# Designing a minibinder for a bacterial FeoA family protein

Target sequence: MQLETLKIGDSYTISKCLAQEDIRRHLAHLGLKEGQEIRLISKTKTNAIIQIKASRLALDQTVIESLVLEEISDKQGPL

Starting binder: SNYITIRVQYVSKNAKEGLRELIKVIDKLLKLKDLDPEDVAKLKDMKEMVEILLKEAGDDEPVAVLFHLEIDSEKGRRDWYFLVLVSEDEEEDQ

Modelled complex:
Amino acid sequence: MQLETLKIGDSYTISKCLAQEDIRRHLAHLGLKEGQEIRLISKTKTNAIIQIKASRLALDQTVIESLVLEEISDKQGPL
Amino acid sequence: SNYITIRVQYVSKNAKEGLRELIKVIDKLLKLKDLDPEDVAKLKDMKEMVEILLKEAGDDEPVAVLFHLEIDSEKGRRDWYFLVLVSEDEEEDQ
């Protein structure tokens, strides 16, 4: 999913990760795996900070775009 | 020459210290000459993100950094993976 289309404050579910094998393993260790809900906290032109449970993870645009994300169409966030 | 691939993987129990070290690495890269404007903008964006995380990091939070930077030469190719996790305690594998 392209970084430009992500909305700060919105939540997404990871439906698939298309990253290379090494990176996919690192992402899974960090909690980025299929089914995981994430929330976009902040973004720049080429990077994003997301929240996963109680953790924050900064990701490069290439990594973000390797994730297939599905919107969680709710007006929520943890507050 | 023109492509430099830097793989920086480390973990620190003190996220503030780890994030400051990452900022130092990025600042060193920004001092290189002949970086393409795209690479400079990318590094600045990465630094901005690290600074945001640093402001929110707690003293006792662990951080994991994976910094796969694979710049290029004259539009060669590139793109780097830049993963920084600041975790409050929930270790995925216990």

All structures and effects on binding described here are computed estimates, untested by experiment.

## Trial 1: E88G

Problem: The starting binder is the first template, meaning the best design so far. It has no reliable docked position, so its loop residue E88 has no known partner. What does E88G do?

Solution: The substitution is predicted to be harmless but no help, and is not kept. Removing the acidic side chain leaves the binder's placement just as uncertain.

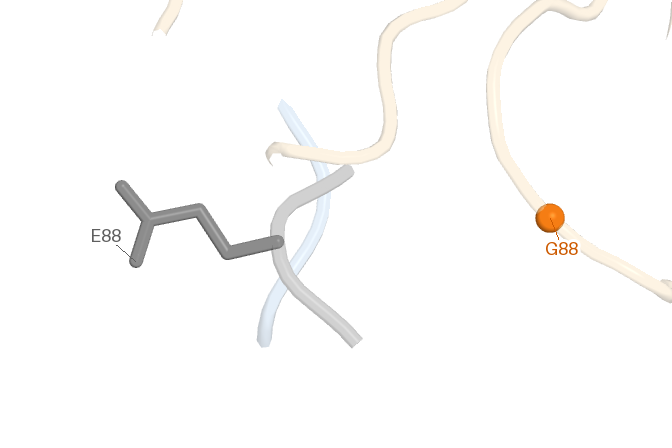
E88G, with the old binder overlaid on the new pose and no target residue near enough to draw; close-ups show old side chains in gray, new ones in orange and target residues in blue. Here and below, any dashes link polar atoms that lie close in one sampled model; the text counts only contacts that most of the models share.

## Trial 2: L66F, E88R

Problem: Binder L66, in strand 2, also lacks a known partner. How does L66F fare together with E88R?

Solution: The pair ranks far better and becomes the template. F66 lies against target I23 and H26, while R88 touches target A54 and forms a backbone hydrogen bond with S55. These separate footholds may fix the orientation, though neither substitution can be credited alone.

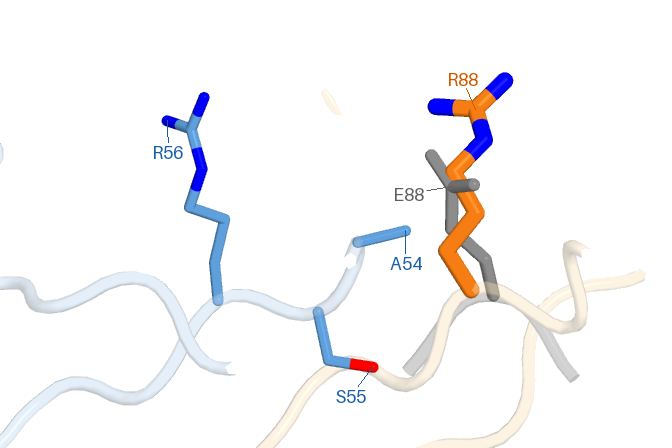
E88R near target A54, S55 and R56.

## Trial 3: M49Y, Y81L

Problem: Binder M49, in helix 2, touches target N47, A48 and I49. The binder's loop residue Y81 meets target I23, T62 and V63, with a backbone hydrogen bond to D60. What follows from M49Y and Y81L?

Solution: This design ranks far worse and no longer docks convincingly. Leucine may cover too little of the target's helices, or tyrosine may fit poorly at 49.

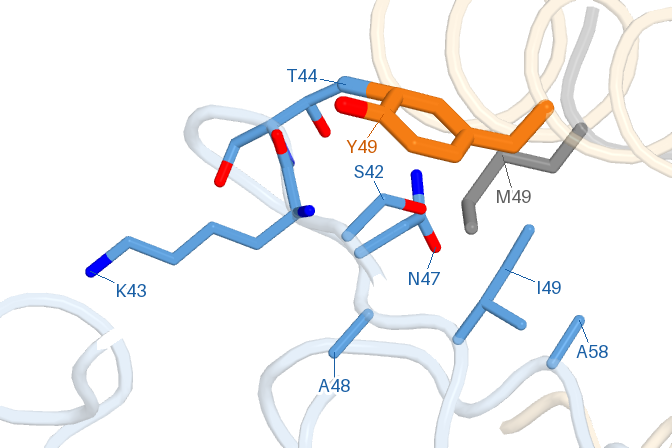
M49Y near target N47, A48, I49 and A58.

## Trial 4: L53F

Problem: Binder L53, in helix 2, rests on target I49. What is the effect of L53F?

Solution: It is predicted to be very harmful. F53 reaches target I49, R56, L57 and A58, but backbone hydrogen bonds from binder F82 to target D60 and binder R88 to target S55 disappear. The ring may wedge the partners apart, so extra contact need not mean a better fit.

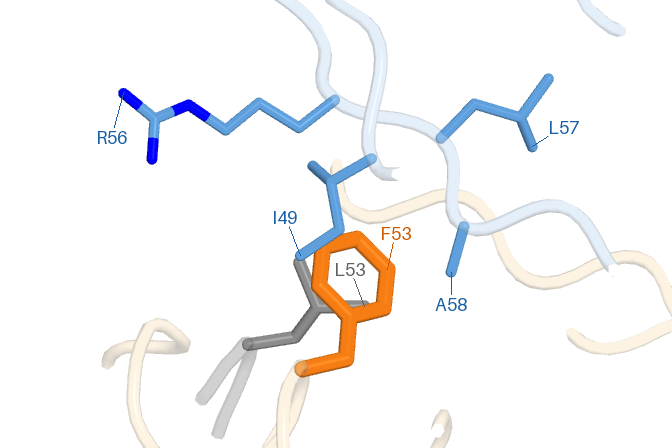
L53F beside target I49, R56, L57 and A58.

## Trial 5: L53Y, F66Y

Problem: Binder L53 touches target I49, and binder F66 touches target I23 and H26. What if both become tyrosine?

Solution: The result ranks far worse, with no dependable placement. Another ring at 53 may repeat the crowding, although burying a hydroxyl at 66 could also be costly.

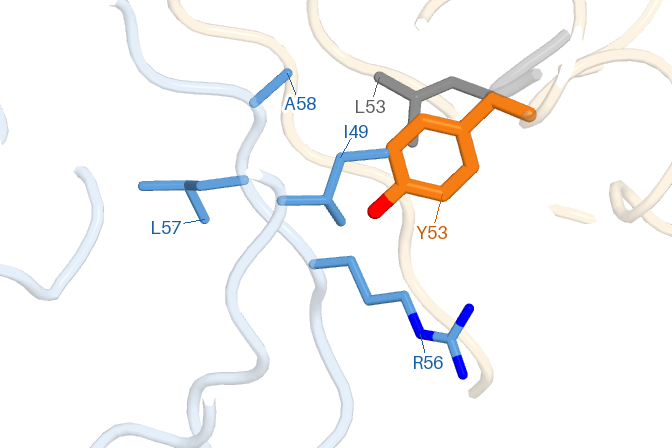
L53Y beside target I49, R56, L57 and A58.

## Trial 6: Q9H

Problem: Binder Q9, in strand 1, hydrogen-bonds to target H26. How does Q9H compare?

Solution: Q9H ranks worse. H9 only grazes target H26, and although binder F82 gains contact with target N47, binder Y81 loses its backbone bond to target D60. Flexible glutamine probably places its polar tip more easily than histidine can.

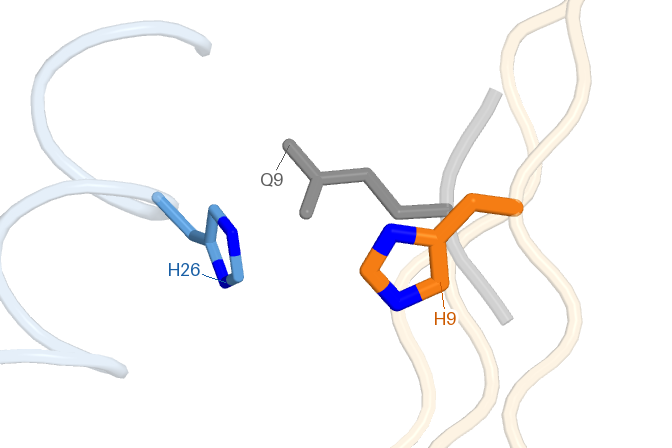
Q9H beside target H26.

## Trial 7: Q9Y, D45Y, F82E, L83Y

Problem: Binder Q9 bonds to target H26, and binder D45, in helix 2, to target T44, T46 and N47. In binder strand 3, F82 touches and backbone-bonds to target D60, while L83 meets target L27, L30 and V63. What do Q9Y, D45Y, F82E and L83Y do together?

Solution: They are predicted to be very harmful, leaving no credible complex. Possible causes include disrupted hydrogen bonds, crowding at 83 and repulsion between binder E82 and target D60.

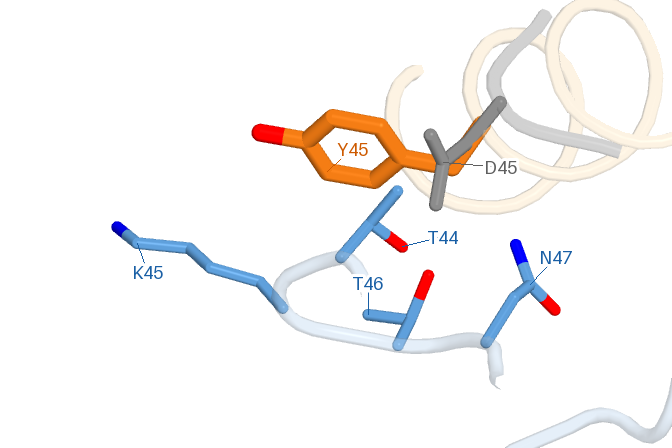
D45Y near target T44, K45, T46 and N47.

## Trial 8: F82L

Problem: Binder F82 meets target D60 through both packing and backbone hydrogen bonds. What happens with F82L?

Solution: The substitution is predicted to be helpful and enters the template. L82 keeps the backbone bonds, and binder M46 now touches target D60. The smaller side chain may let helix 2 settle closer while preserving the strand pairing.

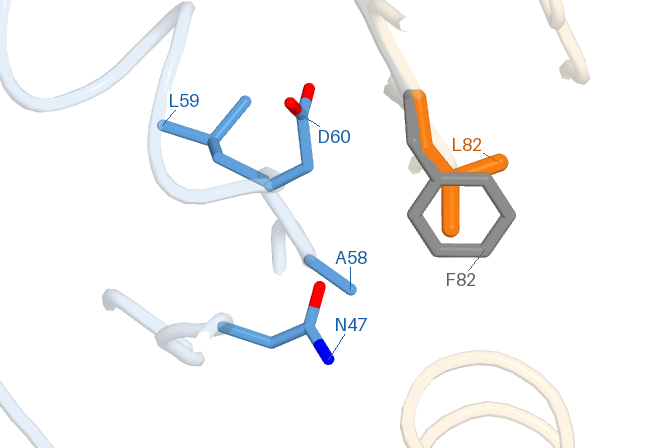
F82L near target N47, A58, L59 and D60.

## Trial 9: M46K, M49F, L83A, V84I

Problem: Binder M46 touches target D60; binder M49, target N47, I49 and A58; and binder L83, target H26, L27, L30, L59 and V63. Binder V84 pairs its backbone with target A58. How do M46K, M49F, L83A and V84I fare?

Solution: The set ranks about level and is not kept. Binder K46 adds a hydrogen bond to target N47, F49 and I84 retain their partners, and A83 makes only faint contact. Binder F66, H68 and Y81 gain packing, but D45 and D79 lose hydrogen bonds, so gains and losses may cancel.

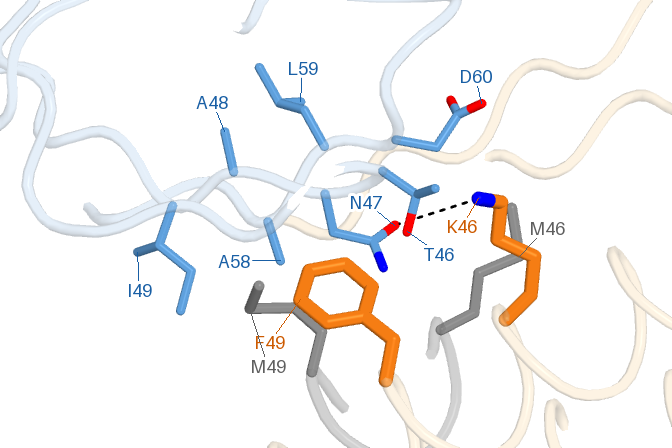
M49F and M46K near target N47, I49, A58 and D60.

## Trial 10: L85K

Problem: Binder L85, in strand 3, sits against target L30 and L57. What does L85K do?

Solution: It ranks far worse. The binder shifts, and K85 merely brushes target H29 and L30. A salt bridge forms between binder E61 and target R56, but binder R7 loses its bridge to target D22, and binder D79 and Y81 lose backbone bonds. Lysine apparently cannot settle into leucine's place in this template.

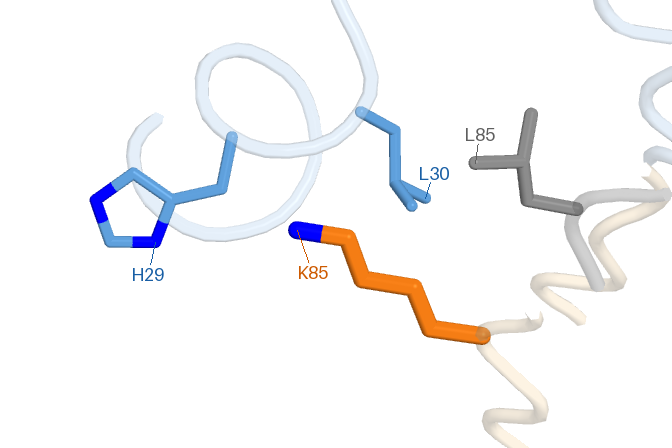
L85K near target H29 and L30, with the old binder overlaid on the new pose.

## Trial 11: L83A, L85K

Problem: Binder L83 and L85 both touch target L30, within a hydrophobic patch that includes L27, L57 and L59. What if L85K is combined with L83A?

Solution: Together they rank better and are carried forward. A83 skims the patch, while K85 lies along target L30, S55 and L57. Binder H68 gains target I23 and binder Y81 gains target A19, though binder D45 loses hydrogen bonds. Only L83A separates this design from the previous trial, so shrinking 83 may permit a seating that accommodates lysine.

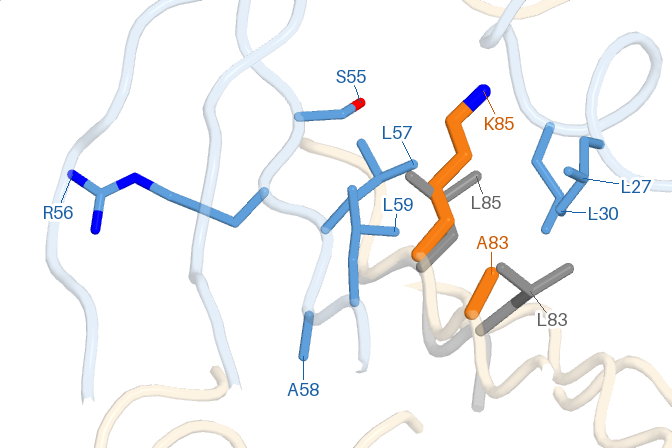
L83A and L85K near target L27, L30, S55, L57 and L59.

## Trial 12: M49F

Problem: Binder M49 now touches target N47, A58 and L59. What does M49F do alone?

Solution: It is predicted to be harmless, without an advantage, so the template stays. F49 adds target I49, and binder K42 forms a salt bridge with target D60. However, binder I52 loses target I49, and binder E56 loses its bridge to target R56. The ring seems mainly to redistribute contacts.

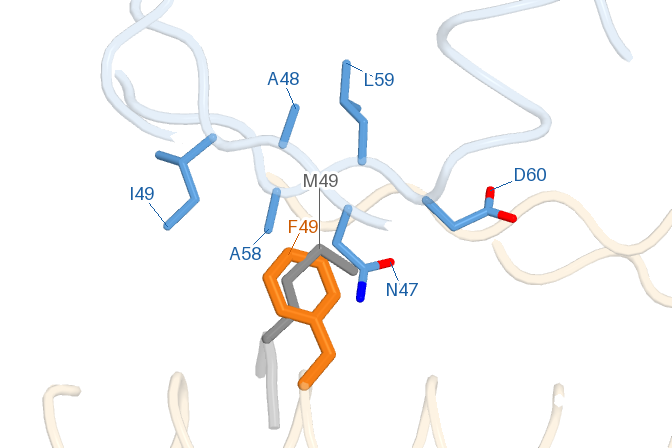
M49F near target N47, I49, A58 and L59.

## Trial 13: L53F, H68D

Problem: Binder L53 now only grazes target R56 and A58, and the binder's loop residue H68 touches target I23. How do L53F and H68D compare?

Solution: The pair ranks worse. F53 again spreads over target I49 and R56 to A58, and D68 still meets target I23. A backbone bond to target T62 passes from binder D79 to W80. Crowding at 53 is plausible, but so is a penalty for placing charge against isoleucine.

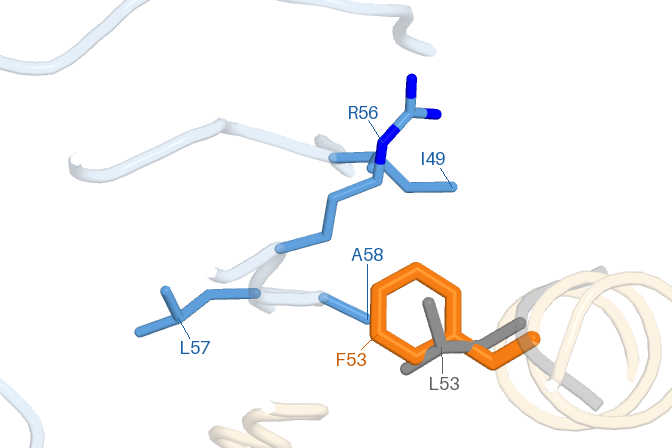
L53F near target I49, R56, L57 and A58.

## Trial 14: L53F, A64Y, Y81Q, V86Q

Problem: Binder L53 lightly touches target R56 and A58, and binder A64, in strand 2, brushes target L30. Binder Y81 covers target A19, I23, T62 and V63, while binder V86 pairs its backbone with target R56. What follows from L53F, A64Y, Y81Q and V86Q?

Solution: The combination is predicted to be very harmful, and docking becomes unreliable. Added bulk at 53 or 64 and loss of the ring at 81 are all plausible, inseparable causes.

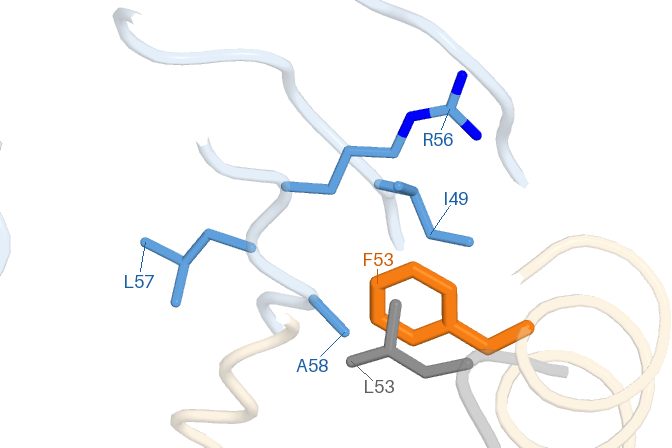
L53F with target I49, R56, L57 and A58.

## Trial 15: K42I, M46K, M49F, V84I

Problem: In binder helix 2, K42 has no lasting partner, M46 touches target D60, and M49 meets target N47, A58 and L59. Binder V84 pairs with target A58. What do K42I, M46K, M49F and V84I do?

Solution: They are predicted to be helpful and form the new template. K46 hydrogen-bonds to target N47 and Q61 while touching D60, and F49 adds target I49. I84 keeps its pairing, and I42 makes no stable contact. Lysine suits this polar, acidic spot, but its contribution is not isolated; M49F alone was neutral.

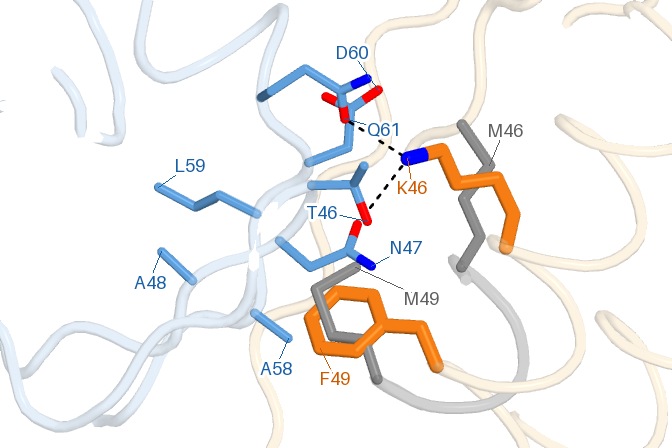
M49F and M46K near target N47, A58, L59, D60 and Q61.

## Trial 16: V50I, I71A, R88K, E90K

Problem: Binder V50, in helix 2, and I71, in a loop, have no persistent target contacts. Binder R88 grazes target A54 and S55, and binder E90 touches A54. How do V50I, I71A, R88K and E90K fare?

Solution: They rank far worse. Positions 50 and 71 remain uninvolved, K88 only brushes target A54, and K90 loses contact. Farther away, binder K46 and W80 lose target Q61, and binder Y81 loses its backbone bond to target T62. Repulsion from target K53 or altered packing within the binder could contribute; the contacts do not settle it.

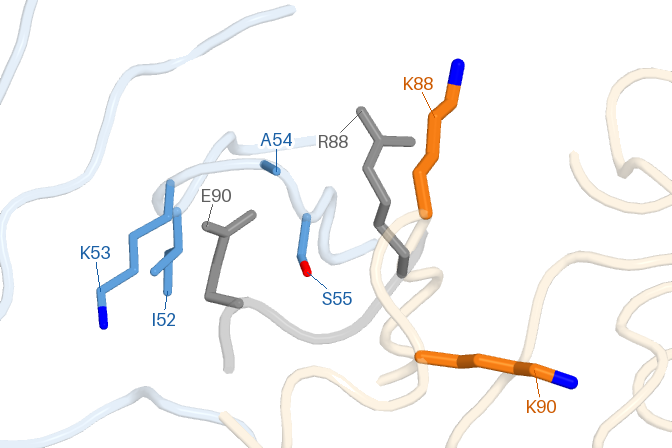
R88K and E90K near target I52, K53, A54 and S55.

## Trial 17: E51K

Problem: Binder E51, in helix 2, makes no regular contact with the target. What does E51K do?

Solution: The charge reversal is predicted to be harmless and is not kept. K51 also stays clear of the target, which probably explains the unchanged ranking.

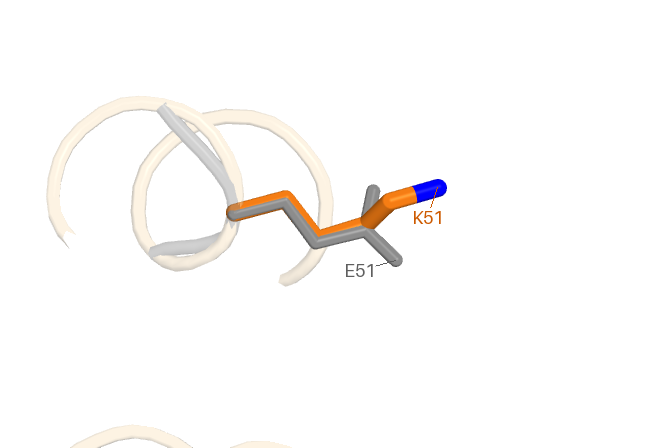
E51K, with no target residue near enough to draw.

## What the predictions favor

The best design comes from trial 15. It ranks far better than the start and has a confidently modeled interface, carrying K42I, M46K, M49F, L66F, F82L, L83A, V84I, L85K and E88R.

Final binder: SNYITIRVQYVSKNAKEGLRELIKVIDKLLKLKDLDPEDVAILKDKKEFVEILLKEAGDDEPVAVFFHLEIDSEKGRRDWYLAIKVSRDEEEDQ

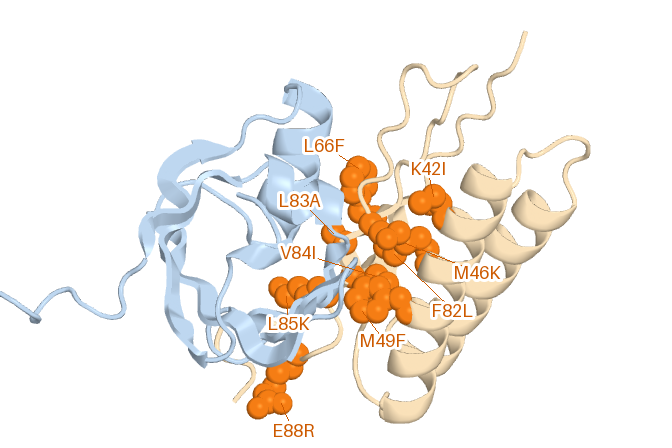
The final complex, with the target pale blue, the binder pale orange and side chains changed from the start as orange spheres.

The predictions favor a strand-like pairing of binder L82, I84 and V86 with the backbones of target D60, A58 and R56. Along it, leucine is preferred to phenylalanine at 82, and lysine at 85 is favored only alongside alanine at 83.

On either side, the favored design uses hydrophobic packing. Binder F66 covers target I23, H26 and L27, and binder Y81 covers target A19, I23, T62 and V63. Methionine or phenylalanine at binder 49 serves the target surface around N47 and A58.

Polar partners complete the interface: binder R7 for target D22, binder Q9 for target H26, and binder D45 and K46 around target T46, N47 and Q61.

The predictions argue against an aromatic ring at binder 53, histidine at 9, and lysine at 85 beside leucine at 83. Replacing Y81 also looks risky, though it was tested only in combinations. Above all, they favor side chains that fit without disturbing the backbone hydrogen bonds.